# Side-chain changes in a minibinder against an anti-anti-sigma factor

The target is an anti-anti-sigma regulatory factor (antagonist of anti-sigma factor) from Oceanospirillales.

Target sequence: MTSGRVQVAFHQRMHIIRLLGDVRLNLCSTLERYLDDILARPDFDNVIVDLSAADGVDSTTLGQIAKISILCRDRFGIVPTISSPNPGITRILLSMGFDQVFHIVDEPFKDEASFQEWVADSLCEDEAREQVIAAHRVLMSLNEKNKNTFKELVDSLESDRSHS

Starting binder sequence: MNKLVRFAKRFKKKLGSLKFLELFSYADVVRYMKNQRDSAYEVLKDEFGLSDDDINEFFKEID

The predicted pose of the binder on its target:
């Protein structure tokens, strides 16, 4: 199983984030940094999430990816694009309603951009729990199906926080 | 309590808190992996150390 990796580029007025391998919640801090990077460089036309080298995604990572769309819509009035040529990944995206908040295309990203690798930072237990909660609340905000699916999970994790 | 939440919590002590959160996040997407359950089986067994009986119980709960 290949550990997940993140590569970023800014090319021809596009913010591009590439997710590679088996992308799990350990990349949440890196994805939060990417949101800050978009805000720090607001003079752009598009945001592209490139999943063409992704082998898998978990639900917390999906919530973090959805935050990109929410940021783009709320702050910039745009709908970002996901490149998802792997039909297994696309099925997961569609099942969680990502077609409502992204332009999903099955073509690999082909532009010649100079990507930089961003190293994942470790998360402590408290940070990871808060990221899982926040990501699932984002998924819940996308539609009623997701809200019903994840409500008990979020309630359970928030209850654990209260007991500490 | 959600059956998935209860199932995953059984492994919290064995796995530790971070690996438990990883299991939880992974298990959430398995219900959408209808045609890829052999791959999910391998991950649950090899990465999370779940027994064959635990994995079979999990798949029964998400059907």
């Amino acid at each position: 199983m290949t550990s997940g990796r993140v590569q970023v580029a800014f090319h021809q007025r596009m913010h591009i984030i590439r997710l590679l391998g088996d992308v799990r919640l350990n990349l949440c801090s890196t994805l939060e940094r990417y949101l800050d990077d978009i805000l720090a460089r607001p003079d752009f036309d598009n945001v592209i999430v490139d999943l063409s080298a992704a082998d898998g995604v978990d639900s917390t990572t999906l919530g973090q990816i959805a935050k990109i769309s929410i940021l783009c819509r709320d702050r910039f009035g745009i709908v970002p694009t996901i490149s998802s040529p792997n039909p297994g990944i696309t099925r997961i995206l569609l099942s969680m309603g990502f077609d409502q908040v992204f332009h999903i295309v099955d073509e690999p990203f082909k532009d010649e951009a100079s990507f930089q690798e961003w190293v994942a930072d470790s998360l402590c237990e408290d940070e990871a729990r808060e990221q899982v909660i926040a990501a699932h609340r984002v998924l819940m905000s996308l539609n009623e199906k997701n809200k019903n699916t994840f409500k008990e999970l979020v309630d359970s994790l928030e209850s654990d926080r209260s007991h500490s | 309590m959600n059956k998935l939440v209860r199932f995953a919590k059984r492994f919290k002590k064995k796995l530790g808190s971070l690996k438990f959160l990883e299991l939880f996040s992974y298990a959430d997407v398995v219900r959408y992996m209808k045609n890829q359950r052999d791959s999910a089986y391998e991950v649950l067994k090899d990465e999370f150390g779940l027994s064959d009986d635990d994995i079979n119980e999990f798949f029964k709960e998400i059907d």

All structures and outcomes here are computed predictions, and none has been confirmed by experiment.

## Round 1: L18V/E22A

With L18V/E22A in helix 2, the binder is expected to be about as strong as the starting design, which remains the running best. Leu18 only grazes the target's Leu123, Glu125 and Ala128, while valine settles against Cys124 and Ala128. Alanine keeps the contact that Glu22 makes with the target's Leu25, suggesting that this contact needs no carboxylate.

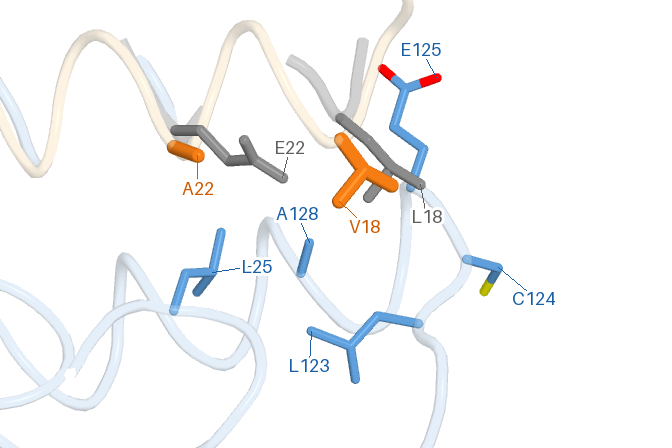
L18V/E22A near the target's Leu25, Cys124 and Ala128, with old side chains in gray, new ones in orange and target residues in blue. Only one of the repeated predictions is pictured each time, with dashes for its possible hydrogen bonds; some don't hold up in repeat predictions, and the text doesn't count them.

## Round 2: M1R/F48L

M1R/F48L is expected to give a much weaker binder and is dropped. The binder's N-terminal Met1 brushes the target's Glu152, and Phe48 in helix 3 brushes its Arg24. The variant cannot be placed reliably on the target, a result that such marginal contacts do not explain.

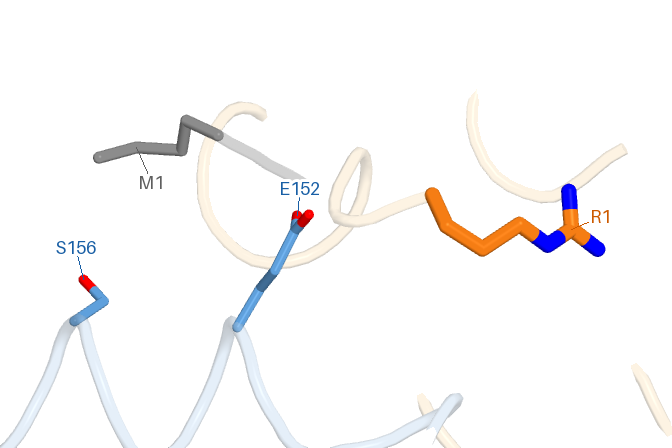
M1R, laid onto the earlier design's pose, beside the target's Glu152 and Ser156.

## Round 3: K9Y/D28Q

The pair K9Y/D28Q is expected to make a stronger binder and becomes the running best. In helix 1, Lys9 hydrogen-bonds to the target's Ser156. Tyrosine lies against Ser156 and Asp160, forming hydrogen bonds to the backbone of the former and to the latter.

In helix 2, Gln28 gives up the hydrogen bonds from Asp28 to the target's Ser59 and His136, but stays against Ser59 and Phe150 and reaches Leu153. A longer, neutral side chain may suit this partly nonpolar patch, although the gain cannot be assigned to either change.

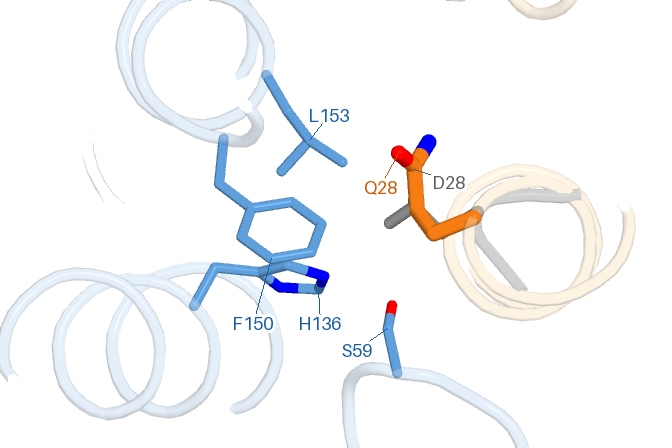
D28Q among the target's Ser59, His136, Phe150 and Leu153.

## Round 4: F24A

A stronger binder is expected from F24A in helix 2, and the change is carried forward. Phe24 rests on the target's Leu153 and Leu157, whereas alanine only skims Leu153. The binder's Phe20 now meets Leu157, and its Tyr26 loses touch with the target's Arg24. An aromatic ring against leucines looks favorable, but this one may crowd the interface and keep its neighbors from seating well.

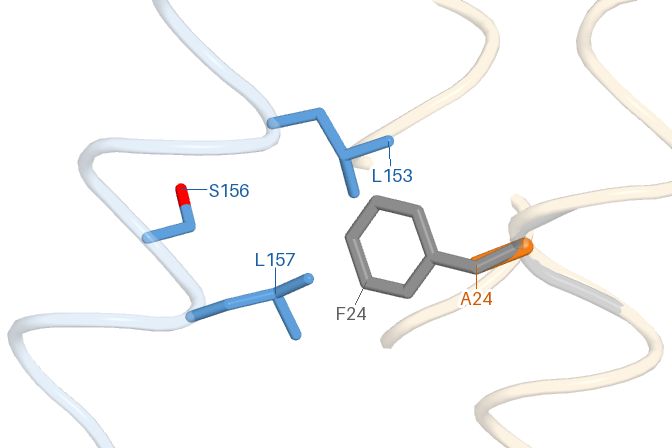
F24A facing the target's Leu153, Ser156 and Leu157.

## Round 5: F20Y/S25A

F20Y/S25A, both in helix 2, is expected to be a much weaker binder and is set aside. Ser25 sits against the target's Asp58 and hydrogen-bonds to Ser59 and Thr60, partly through its backbone. Alanine keeps none of these bonds. Tyr20 bonds to the target's Glu125 in place of the contact between Phe20 and Leu157.

The whole binder shifts, and its Tyr9 comes away from the target's Ser156. Losing the serine hydroxyl could loosen an anchor, but the new tyrosine hydroxyl could also draw the helix out of position.

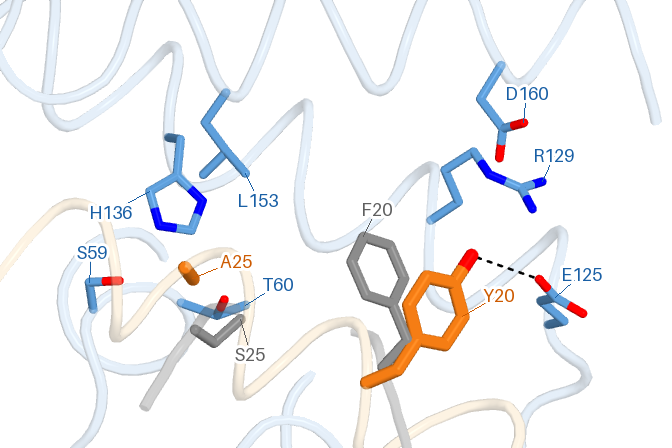
S25A and F20Y with the target's Ser59, Thr60, Glu125 and nearby residues.

## Round 6: Y32F

Y32F in helix 2 is expected to yield a weaker binder, so tyrosine stays. Tyr32 lies across the target's Ile92, Ser95 and Met96, while phenylalanine retains only Ser95. The hydroxyl has no evident hydrogen-bond partner, but it may help hold the ring over the nonpolar side chains.

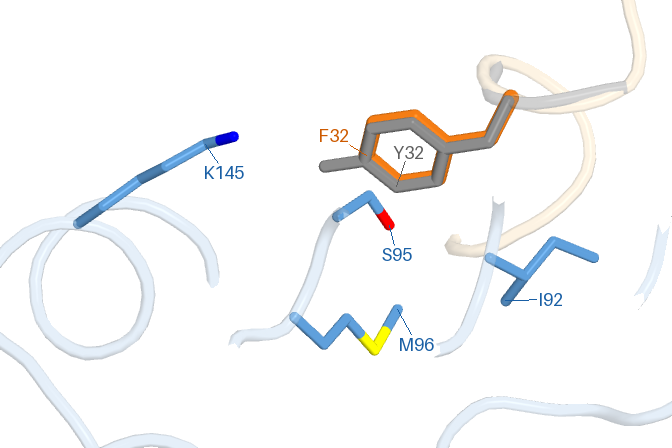
Y32F beside the target's Ile92, Ser95, Met96 and Lys145.

## Round 7: S17R/F20M

The expectation for S17R/F20M, in helix 2, is a much weaker binder, and the pair is discarded. Ser17 hydrogen-bonds to the target's Glu125. Arginine forms salt bridges with Glu125 and Asp160 but also approaches the positively charged Arg129. Met20 finds no lasting contact to replace that of Phe20 with the target's Leu157. Repulsion, loss of the ring or both may outweigh the new ion pairs.

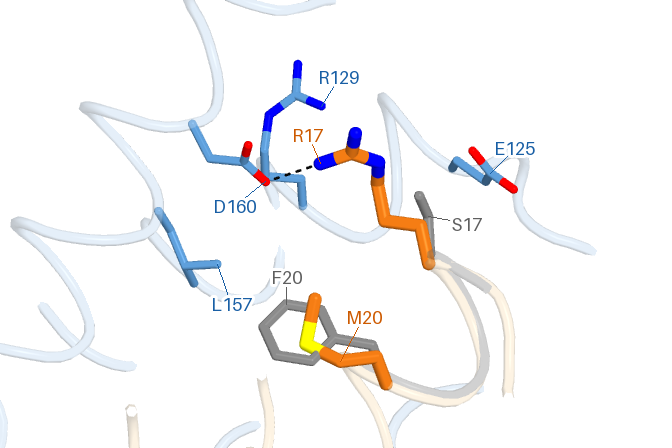
S17R and F20M near the target's Glu125, Arg129, Leu157 and Asp160.

## Round 8: A24S/Y32E

A24S/Y32E is expected to be a weaker binder than the running best and is not kept. Of these helix 2 residues, Ser24 grazes the target's Leu153 just as alanine does. Glu32 touches Ser95 but loses Ile92 and Met96, nonpolar partners that are poorly matched to a carboxylate. The same loss with Y32F points toward position 32, though the serine may contribute.

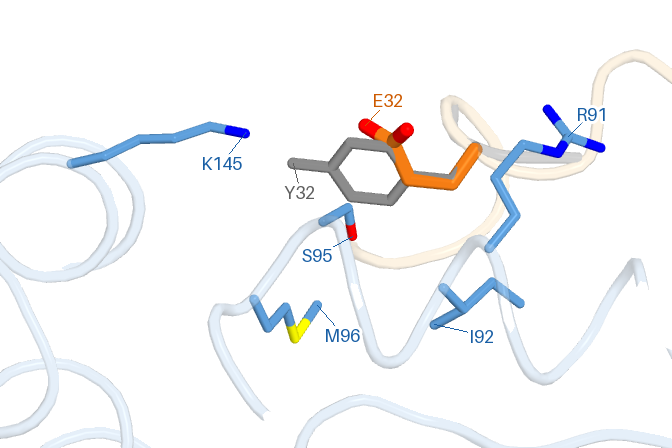
Y32E with the target's Arg91, Ile92, Ser95, Met96 and Lys145.

## Round 9: S25L

On its own, S25L is expected to make a much weaker binder, and Ser25 is retained. No dependable binding arrangement emerges for the variant. Serine brings helix 2 close enough to the target's Ser59 for their backbones to hydrogen-bond, and it also bonds to Thr60. Leucine lacks the hydroxyl and is probably too bulky for so close an approach. Together with round 5, this suggests that both small size and polarity matter here.

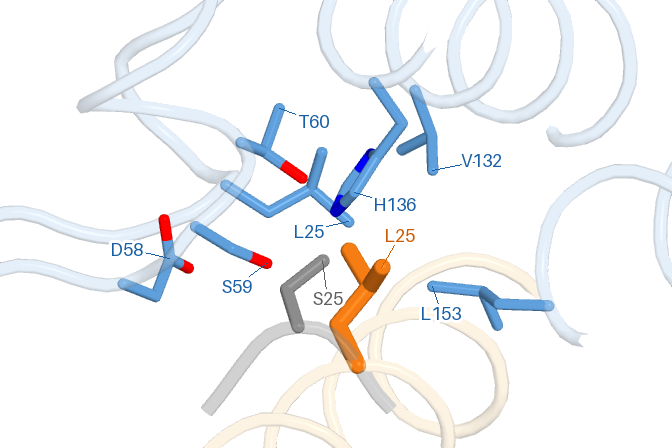
S25L amid the target's Asp58, Ser59, Thr60 and surrounding residues.

## Round 10: F20A/V29A

A much weaker binder is expected from F20A/V29A, which is left behind. In helix 2 of the running best, Phe20 touches the target's Leu157, and Val29 nestles against Asp58, Ser59 and Ile92. With both trimmed to alanine, the binder's placement becomes uncertain. Lost nonpolar surface is a plausible cause, though the share of each position is unknown.

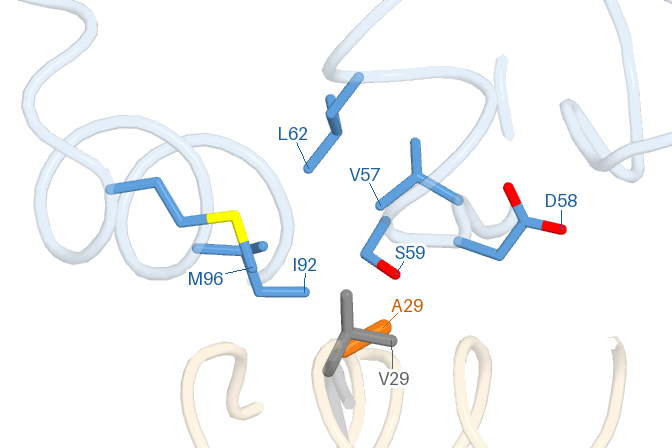
V29A, laid onto the earlier design's pose, near the target's Val57, Asp58, Ser59 and Ile92.

## Round 11: Y9K/Q28D

Y9K/Q28D restores two starting residues and is expected to give a weaker binder, so Tyr9 and Gln28 stay. Lys9 bonds to the target's Ser156 but misses Asp160. Asp28 recovers its hydrogen bonds to the target's Ser59 and His136 while losing Leu153. The advantage seen in round 3 therefore holds with alanine at binder position 24, and the restored hydrogen bonds apparently do not make up for what is lost.

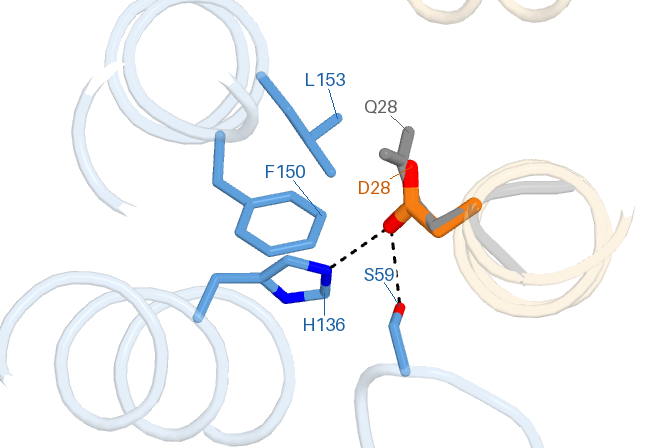
Q28D next to the target's Ser59, His136, Phe150 and Leu153.

## Round 12: E22R

E22R in helix 2 is expected to leave the binder about equally strong, and the running best stands. Arginine leans on the target's Leu25 as glutamate does. Since reversing the charge matters so little, the contact probably depends on the nonpolar base of the side chain.

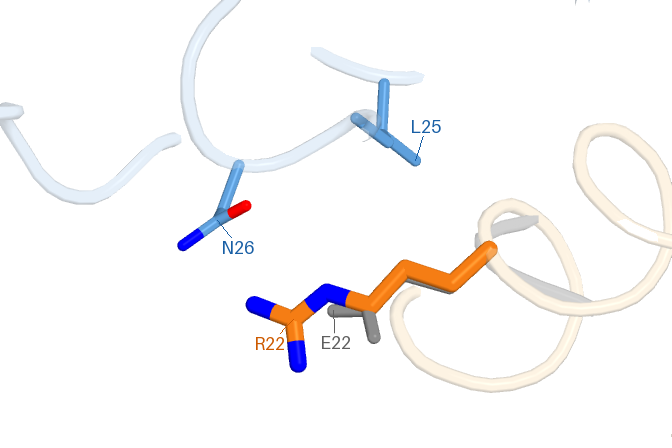
E22R beside the target's Leu25 and Asn26.

## Round 13: E22M/A24F

With E22M/A24F in helix 2, the binder is expected to be weaker, and neither change is adopted. Met22 preserves the contact with the target's Leu25. Phe24 again covers the target's Leu153 and Leu157, while the binder's Phe20 loses Leu157 and its Tyr26 regains Arg24. This mirrors round 4. Given the tolerance of position 22 elsewhere, the returning ring is the likelier cause.

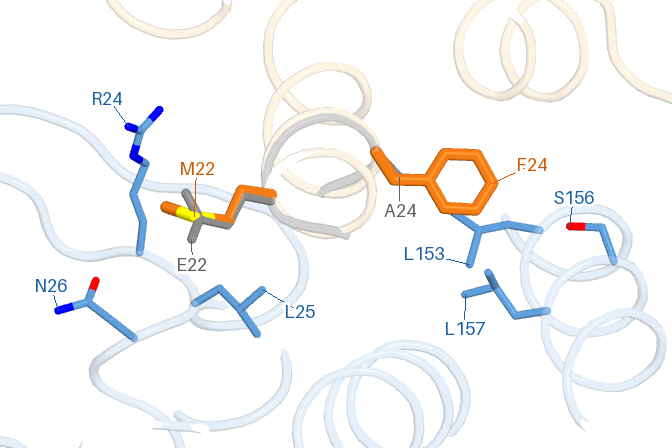
A24F and E22M with the target's Leu25, Leu153, Leu157 and neighboring residues.

## Round 14: E47R

The binder carrying E47R in helix 3 is expected to be neither stronger nor weaker, so glutamate remains. Glu47 forms a salt bridge with the target's Arg24 while lying near the like-charged Asp22. Arginine inverts this, pairing with Asp22 and lying near Arg24, which now pairs with the binder's Glu22. Next to a target site bearing both charges, either sign seems to bring attraction and repulsion in rough balance.

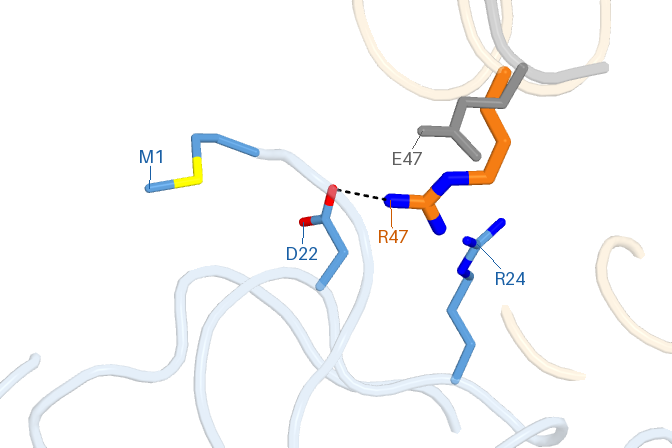
E47R near the target's Met1, Asp22 and Arg24.

## Round 15: Y9K/Q36M

Y9K/Q36M is expected to produce a much weaker binder and is not carried forward. Lys9 again offers only a hydrogen bond to the target's Ser156, without tyrosine's broad contact or its bond to Asp160. In the loop after helix 2, Met36 touches the target's Gly88 just as Gln36 does. The result agrees with a preference for Tyr9, but the contacts do not explain why the drop is larger than in round 11.

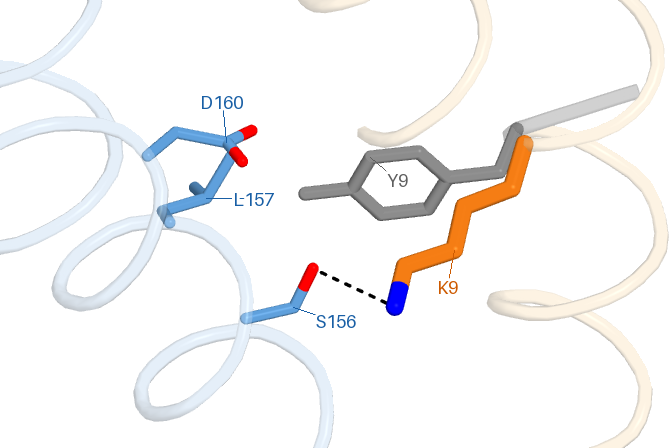
Y9K alongside the target's Ser156, Leu157 and Asp160.

## Round 16: A8L/S39Q

A8L/S39Q is expected to be a stronger binder and takes over as the running best. Position 8, in helix 1, has no persistent target contact with either residue. In helix 3, Ser39 also has none, but the longer glutamine hydrogen-bonds to the backbone of the target's Asp55.

The binder's Tyr26 and Val29 gain contacts with the target's Arg24 and Val57, respectively, while Phe20 leaves Leu157. The new hydrogen bond is an appealing explanation, yet Leu8 could also help by altering the binder's internal packing.

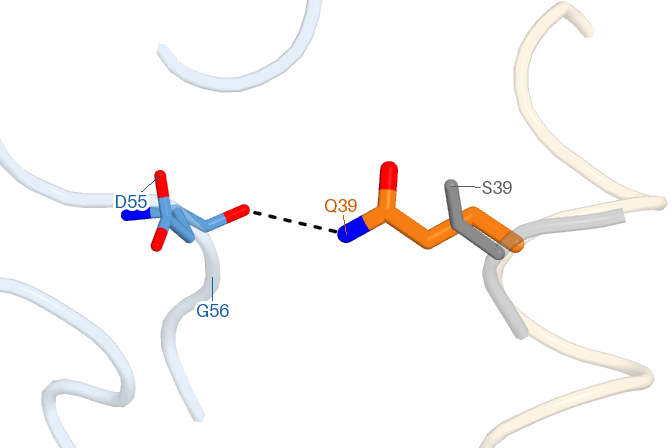
S39Q beside the target's Asp55 and Gly56.

## Round 17: N2S/N35D

For N2S/N35D, an essentially unchanged binding strength is expected, and the running best is kept. At the start of helix 1, serine preserves the contact and backbone hydrogen bond that Asn2 makes with the target's Glu152. In the loop, Asn35 only brushes the target's Arg91, whereas aspartate forms a salt bridge with it. That ion pair may gain little over the interactions its charges would have with water.

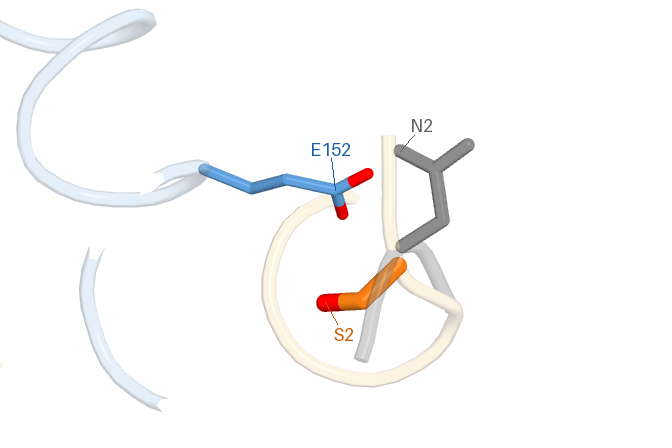
N2S next to the target's Glu152.

## Round 18: Q28R

Q28R in helix 2 is expected to make a much weaker binder, so glutamine is kept. Arginine still touches the target's Phe150 and Leu153 but loses Ser59. Farther along, the binder's Val29, Met33 and Gln36 lose the target's Val57, Ile92 and Gly88, respectively. A long, charged side chain may fit this partly nonpolar site poorly and pry the neighboring stretch away.

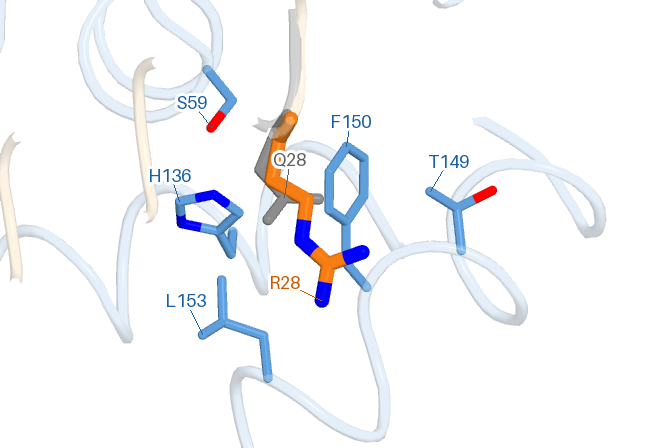
Q28R among the target's Ser59, His136, Thr149, Phe150 and Leu153.

## The final design

The best design overall comes from round 16 and carries A8L/K9Y/F24A/D28Q/S39Q. Its interface is predicted with confidence, and it is expected to be a much stronger binder than the starting design.

Final binder sequence: MNKLVRFLYRFKKKLGSLKFLELASYAQVVRYMKNQRDQAYEVLKDEFGLSDDDINEFFKEID

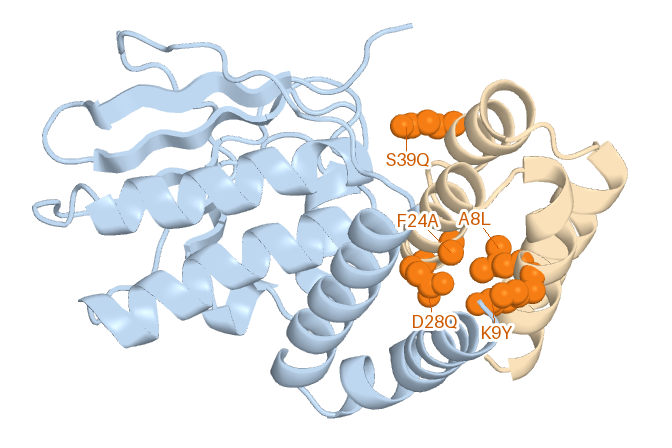
The final complex, with the target in pale blue, the binder in pale orange and side chains that differ from the start as orange spheres.

## What the target wants from a binder

The predictions favor a closely seated helix 2. Binder position 25 calls for a small hydroxyl-bearing residue, serine, at the target's Asp58, Ser59 and Thr60. Position 24 does better with alanine than with phenylalanine, position 28 suits neutral glutamine against Phe150 and Leu153, and position 32 prefers tyrosine over Ile92 and Met96. The binder's Leu21 and Val29 supply further nonpolar contact, although Leu21 is never varied and Val29 only in a pair.

On either side, the favored designs place Tyr9 against the target's Ser156 and Asp160 and extend Gln39 to the backbone of Asp55, alongside Leu8 in helix 1. Support for these comes from paired changes. Phe20 is also prudent to keep, since every pair that replaces it is expected to bind much more weakly, even though its contact with Leu157 appears dispensable.

Binder positions 2, 18, 22, 35 and 47 seem tolerant of the changes tried. The predictions argue against bulk at 24 or 25, arginine at 28 and replacement of Tyr32, and none of the variants that add a salt bridge is expected to bind more strongly.